# Reworking a nanobody against a Thermomonosporaceae response regulator

The target, a response regulator from Thermomonosporaceae: MIVDDNDRFVHALSELLVRDGFDVVGTACDRTQGLWLAAEMCPDVALIDLCLGRESGVELIADFVRLGLAPQMFMILVSSWAEDDLRELYGLSDADGYLSKMGLSGGAVRDMLCALGA

The starting nanobody (VHH): QVQLQESGGGLVQAGGSLRLSCAASEHTDGIKLLGWFRQAPGKEREFVAAINKGDDSTYYADSVKGRFTISRDNAKRTQYLQMSSLKPEDTAVYYCAAADEPYLTEVVDWYDYWGQGTQVTVSS

Predicted structure:
């Protein structure tokens, strides 16, 4: 699933992922929809934007852990920051991985999932 | 509203070189991604090259790596595609494009602003 409040980015990312053989089971624009979508669709992977309007993707990730919701789902924090900077700043979060939006490709997502053992 | 205009297309022999230019009509402060796409007859528009205006990071399709170079001149509000070692399969209409953010650089639907295209024909 994709959790991001930028509809155009979500549409373009969904097209990229489908072209690369991923099944995009759903998208959510905020923290509340992200919780509901994960419970309903049981996705294998969530790409969660760091900035969800006034909310944080880190808070949503923490909610999944606190609630025991989708316990086998890989949670990837996505940001306009470089991956090393994102990992440095949020390395103590419950995120399983970190991706930069900068030049994001289906190969980058696939490489991340392989590294996680998905 | 930003308008993009390509120039520099034409007929060139295989192995030759050509430089395409793309001029922007006005301020591009909100635009951080500049790109080139191409479309051969009967085919879909495909990614060629892109440049991030923020850090000058460049991106190339595998088919053009080492042969094409994207660059820009801020003062002229112009981007360039230097094409070298041209092949007949490079024959296409070349489009310049722009987007607000340097995400998804190879995705056609990510780009908001498009030029009208310039023909490049590479003869054998």

The site combined a helical face of the target, including Arg8, Phe9, Ala12, Leu13, Glu15 and Leu16, with loops carrying Ser80 and Lys101 through Leu104. The nanobody reached it mainly through CDR3. Numbering runs sequentially along each chain, without an antibody scheme.

All structures and binding effects here were computed, and none was measured. Each step was compared with the parent sequence, meaning the best design up to that point.

## Step 1: Leu104Val and Trp110Leu

Binder Leu104 lay against target Phe9, Ala12, Leu13 and Leu104. Binder Trp110 covered target Arg8, Phe9 and Ala12, with a backbone hydrogen bond to Arg8.

The replacements compromised predicted affinity and were dropped. No reliable bound structure emerged, but both side chains were smaller and may have left the patch around target Phe9 underfilled.

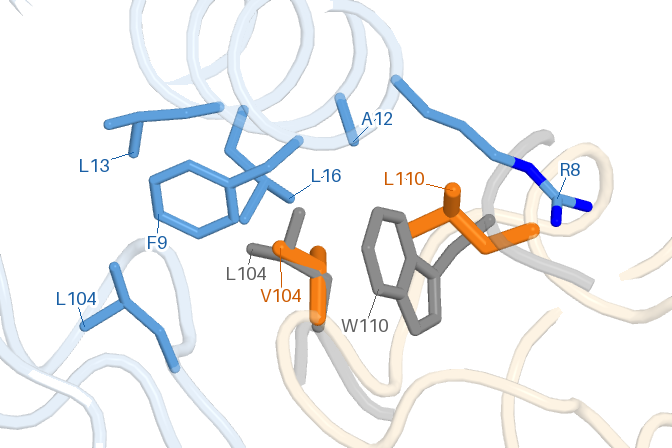
Leu104Val and Trp110Leu near target Arg8, Phe9, Ala12 and Leu13, with old side chains gray, new ones orange and target residues blue. Each close-up shows one of several predicted models, with close polar atoms joined by dashes; the text goes by what most predictions agree on, which may be fewer bonds.

## Step 2: Pro102Tyr and Trp110Gln

Binder Pro102 touched target Met102 and shared a backbone hydrogen bond with target Gly103, while Trp110 rested on the helix.

With these introduced, the model showed much looser binding, so the parent sequence stayed. The variant's placement was uncertain. Losing proline's rigidity, the broad indole surface, or both could have been responsible.

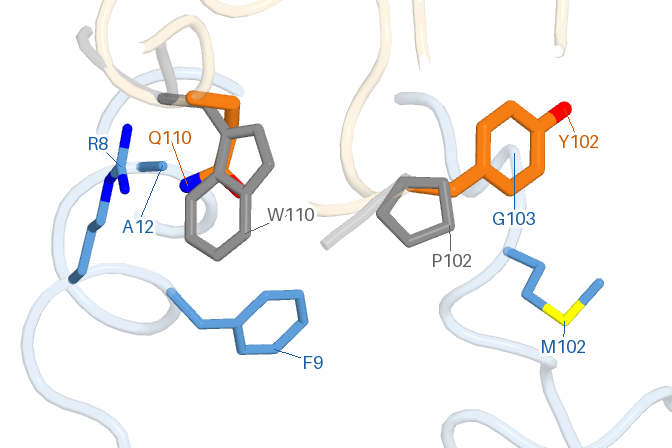
Trp110Gln and Pro102Tyr with target Arg8, Phe9, Ala12, Met102 and Gly103.

## Step 3: Pro102Phe and Asp112Ser

Binder Pro102 sat against target Met102, and binder Asp112 formed a salt bridge with target Arg8.

This pair was expected to leave the nanobody binding less tightly and was discarded. The new contacts were unclear, though a bulky ring may have disturbed the loop, and serine could not supply the lost charge.

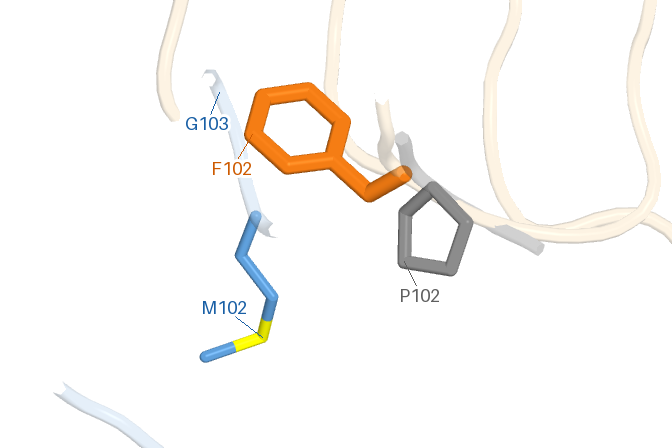
Pro102Phe beside target Met102 and Gly103.

## Step 4: Pro102Trp and Tyr103Gly

Next to binder Pro102 and its hold on the target loop, binder Tyr103 spanned target Phe9, Ser80, Lys101 and Met102.

Modelled with the target, the variant was seemingly a weaker binder and was not kept. It had no dependable docking position. Removing both proline and the tyrosine ring plausibly loosened CDR3 and cost packing.

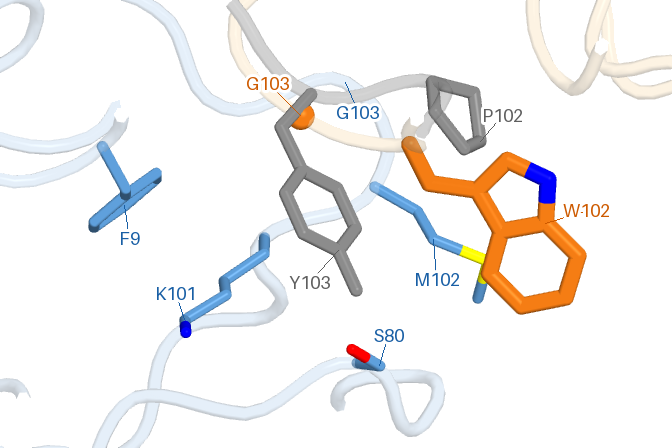
Tyr103Gly and Pro102Trp with target Phe9, Ser80, Lys101 and Met102.

## Step 5: Tyr103Val and Leu104Arg

Binder Tyr103 and Leu104 both touched target Phe9, bridging the helix and the neighbouring loops.

The computed outcome was a steep decline in binding, and the parent sequence stood. No trustworthy complex was available, but arginine would have brought charge into a nonpolar patch, and valine lacked tyrosine's reach.

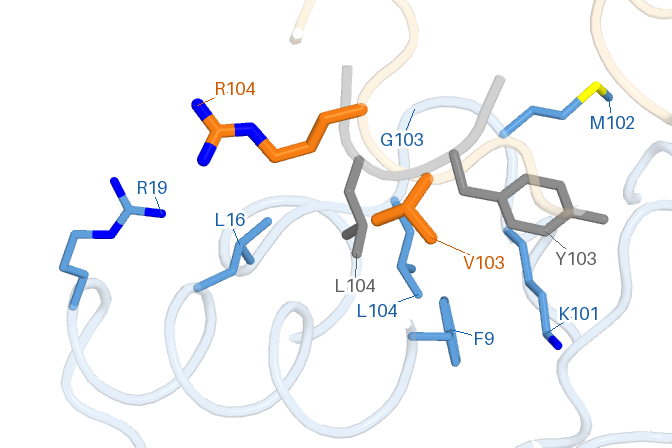
Leu104Arg and Tyr103Val near target Phe9, Leu16, Arg19 and Met102.

## Step 6: Lys53Arg and Val108Ala

Neither binder Lys53 in CDR2 nor Val108 in CDR3 touched the target consistently.

The replacements left predicted affinity about the same and were not carried forward. The new residues also made no lasting contact, which probably explained the tolerance.

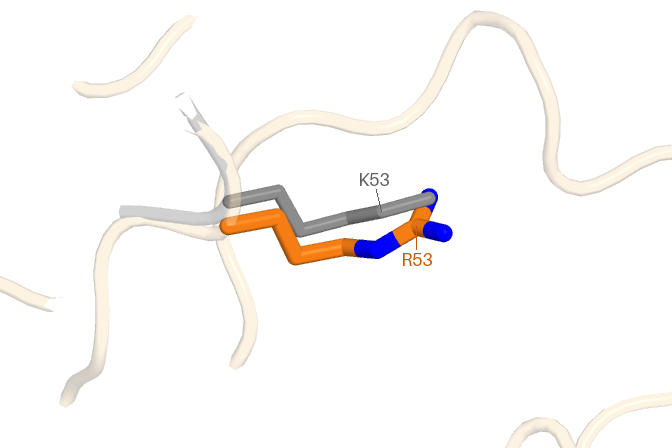
Lys53Arg, with no target residue close enough to draw.

## Step 7: Pro102Tyr and Leu104Met

Binder Pro102 met target Met102 and Gly103, while binder Leu104 occupied the patch around target Phe9 and Leu13.

Introducing the pair gave much looser predicted binding, and it was rejected. The bound arrangement was unresolved. Methionine kept the hydrophobic character, so suspicion fell on the lost proline, although neither replacement was tried alone.

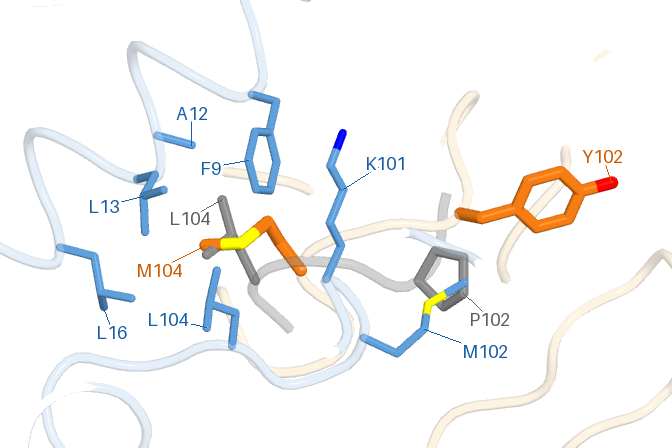
Leu104Met and Pro102Tyr with target Phe9, Leu13, Leu16 and Met102.

## Step 8: Leu104Ile and Asp109Tyr

Binder Leu104 contacted target Phe9, Ala12, Leu13 and Leu104. Binder Asp109 sat near target Glu15, another negative charge.

By prediction, these left the nanobody binding more tightly, and the variant became the parent sequence. Ile104 kept the helix contacts and reached target Leu16 in place of target Leu104. Tyr109 lay across target Arg8, His11 and Ala12. Binder Tyr103 also gained backbone hydrogen bonds with target Gly103 and Leu104, and binder Val107 met target Glu15. Relief of charge repulsion, added aromatic surface and a snugger isoleucine could each have contributed.

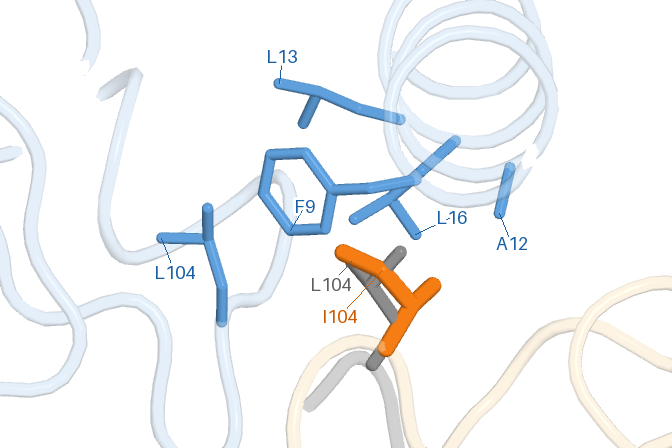
Leu104Ile among target Phe9, Ala12, Leu13, Leu16 and Leu104.

## Step 9: Ile104Lys and Tyr109Gln

Binder Ile104 sat on the helix's nonpolar face, and Tyr109 covered target Arg8, His11 and Ala12.

The modelled variant appeared to be a far weaker binder and was set aside. It could not be placed with confidence. Burying lysine would probably have been costly, and glutamine offered no ring to lay on the helix.

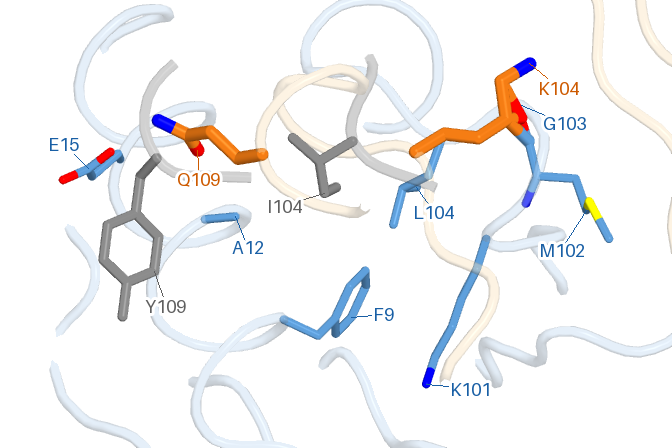
Ile104Lys and Tyr109Gln near target Phe9, Ala12, Glu15 and Leu104.

## Step 10: Val107Trp and Asp112Gln

Binder Val107 nestled against target Ala12, Glu15 and Leu16, while binder Asp112 paired with target Arg8.

The predicted result was a large decline in binding, so neither replacement stayed. Without a reliable structure, the plausible causes were tryptophan crowding the helix and loss of the salt bridge.

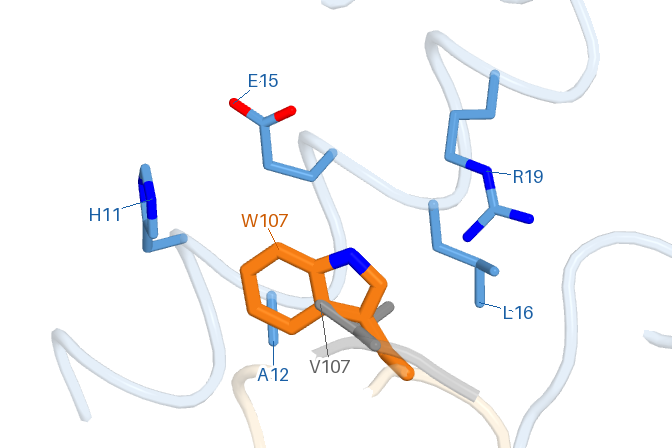
Val107Trp beside target His11, Ala12, Glu15, Leu16 and Arg19.

## Step 11: Asn52Lys, Ile104Asn and Tyr109His

Binder Asn52 in CDR2 only grazed target Met102, whereas Ile104 and Tyr109 both pressed against the helix around target Ala12.

The trio severely compromised computed affinity and was dropped. Its contacts could not be established. Polar asparagine in the hydrophobic patch was a likely liability, though the other replacements may have shared the blame.

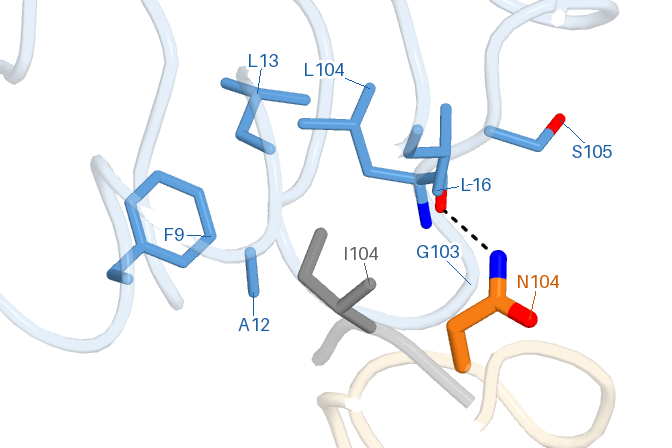
Ile104Asn with target Phe9, Ala12, Leu13, Leu16 and Leu104.

## Step 12: Ile104Leu and Tyr109Asn

Binder Ile104 reached target Phe9, Ala12, Leu13 and Leu16, and binder Tyr109 lay over target Arg8, His11 and Ala12.

With these introduced, predicted binding was looser, and the parent sequence remained. The restored leucine traded target Leu16 for target Leu104. Asn109 made a backbone hydrogen bond to target Arg8 and a hydrogen bond to Glu15. Binder Tyr103 lost its backbone bonds to the target loop, and binder Val107 lost target Glu15. The new polar contacts apparently did not make up for these losses.

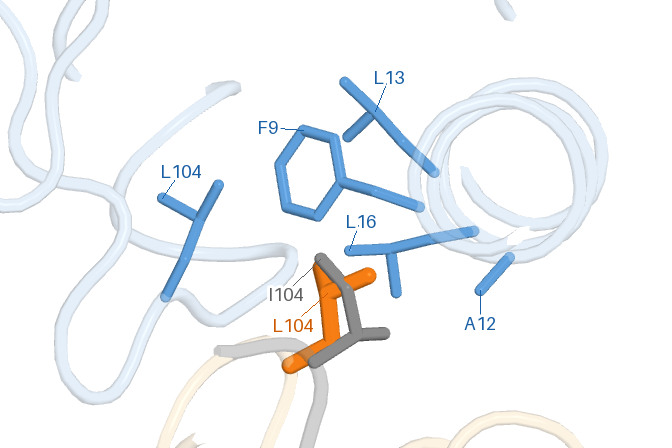
Ile104Leu among target Phe9, Ala12, Leu13, Leu16 and Leu104.

## Step 13: Ser57Thr and Thr105Tyr

Binder Ser57 in CDR2 had no persistent partner, and binder Thr105 just brushed target Gly103.

The pair was expected to leave the nanobody binding more tightly, and both entered the parent sequence. Tyr105 lay along target Gly103, Leu104 and Ser105. Elsewhere, binder Asp100 gained a salt bridge with target Arg8, and binder Glu106 hydrogen-bonded to the backbone of target Gly106. Since Thr57 still lacked a regular contact, the ring covering the loop was the likelier contributor, though it was not tested separately.

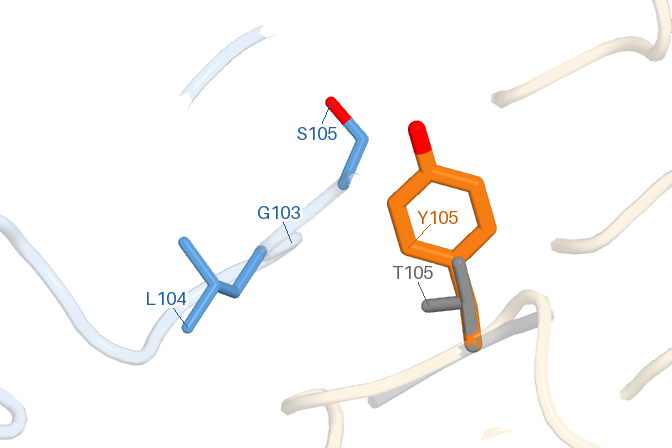
Thr105Tyr beside target Gly103, Leu104 and Ser105.

## Step 14: Tyr103Arg, Tyr109Arg and Trp110Phe

Binder Tyr103 linked target Phe9 to the loops, including Lys101. Binder Tyr109 and Trp110 both leaned on target Arg8 and Ala12.

In the model, this variant was seemingly a much weaker binder, and it was discarded. No convincing complex formed. The arginines may have been repelled by target Lys101 and Arg8, and all the replacements reduced aromatic surface.

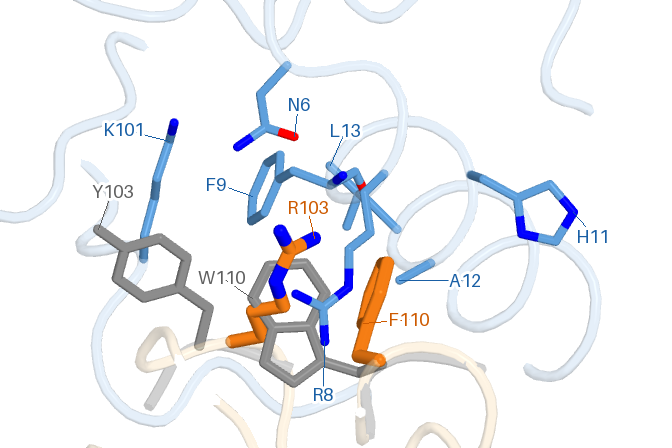
Tyr103Arg and Trp110Phe, laid onto the earlier design's pose, with target Arg8, Phe9, Ala12 and Lys101.

## Step 15: Ile104Tyr and Val107Leu

Binder Ile104 and Val107 shared target Ala12 and Leu16 as neighbours.

The outcome was a sharp decline in predicted binding, leaving the parent sequence unchanged. The geometry was uncertain, but both side chains grew and may have overfilled the space against the helix.

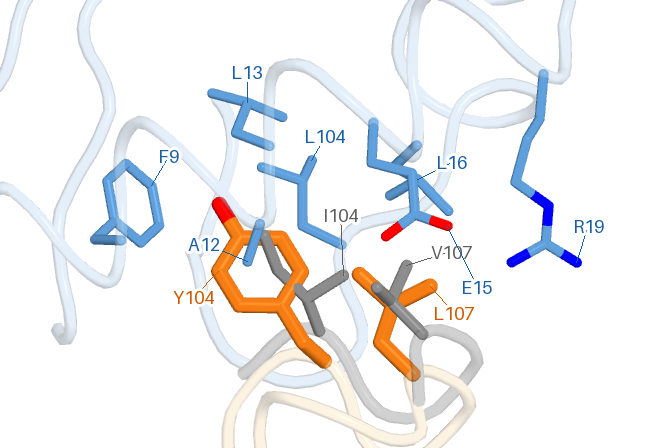
Ile104Tyr and Val107Leu near target Phe9, Ala12, Glu15 and Leu16.

## Step 16: Tyr105Phe, Val108Ala and Asp112Asn

Binder Tyr105 covered target Gly103, Leu104 and Ser105. Binder Val108 had no stable contact, and Asp112 formed its salt bridge with target Arg8.

These replacements boosted predicted affinity, and all were kept. Phe105 still touched target Gly103 and Ser105, Ala108 remained without a partner, and Asn112 hydrogen-bonded to target Arg8. The contacts did not readily explain the gain, although binder Asp100's pairing with Arg8 may have made the charge at 112 dispensable.

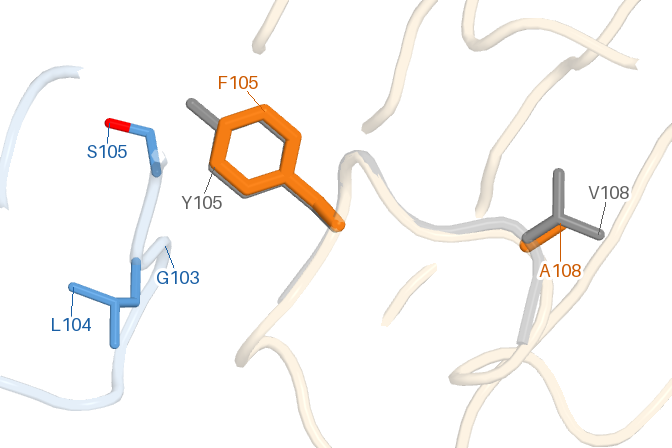
Tyr105Phe and Val108Ala with target Gly103, Leu104 and Ser105.

## The resulting design

The step 16 variant was the best overall and was predicted to bind far better than the start. It carried Ser57Thr, Leu104Ile, Thr105Phe, Val108Ala, Asp109Tyr and Asp112Asn.

Its sequence: QVQLQESGGGLVQAGGSLRLSCAASEHTDGIKLLGWFRQAPGKEREFVAAINKGDDTTYYADSVKGRFTISRDNAKRTQYLQMSSLKPEDTAVYYCAAADEPYIFEVAYWYNYWGQGTQVTVSS

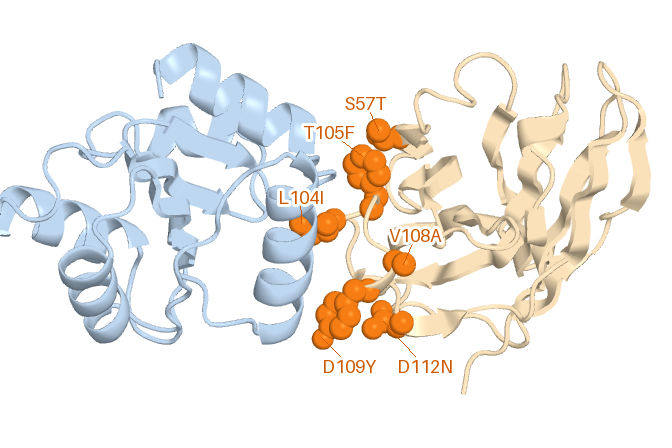
The whole final complex, with the target pale blue, the binder pale orange and side chains that differ from the start as orange spheres.

## What this target wants from a binder

The predictions favored a CDR3 that fitted closely against both helix and loop. On the helix's hydrophobic face, that meant compact branched side chains, binder Ile104 and Val107. Around them, the favored binder residues were aromatic: Tyr103 between helix and loops, Phe or Tyr at 105 along the loop, and Tyr109 and Trp110 over target Arg8 and Ala12. They also favored keeping binder Pro102, with its backbone bond to target Gly103, and giving target Arg8 polar partners such as binder Asp100 and Asn112.

The predictions disfavored variants with charged, polar or bulky residues at binder position 104, larger residues at 107, aromatics at 102, or replacements of Tyr103 or Trp110. An acid at 109, close to target Glu15, also looked worth avoiding. Because every step changed several residues together, these preferences for individual positions remain inferences.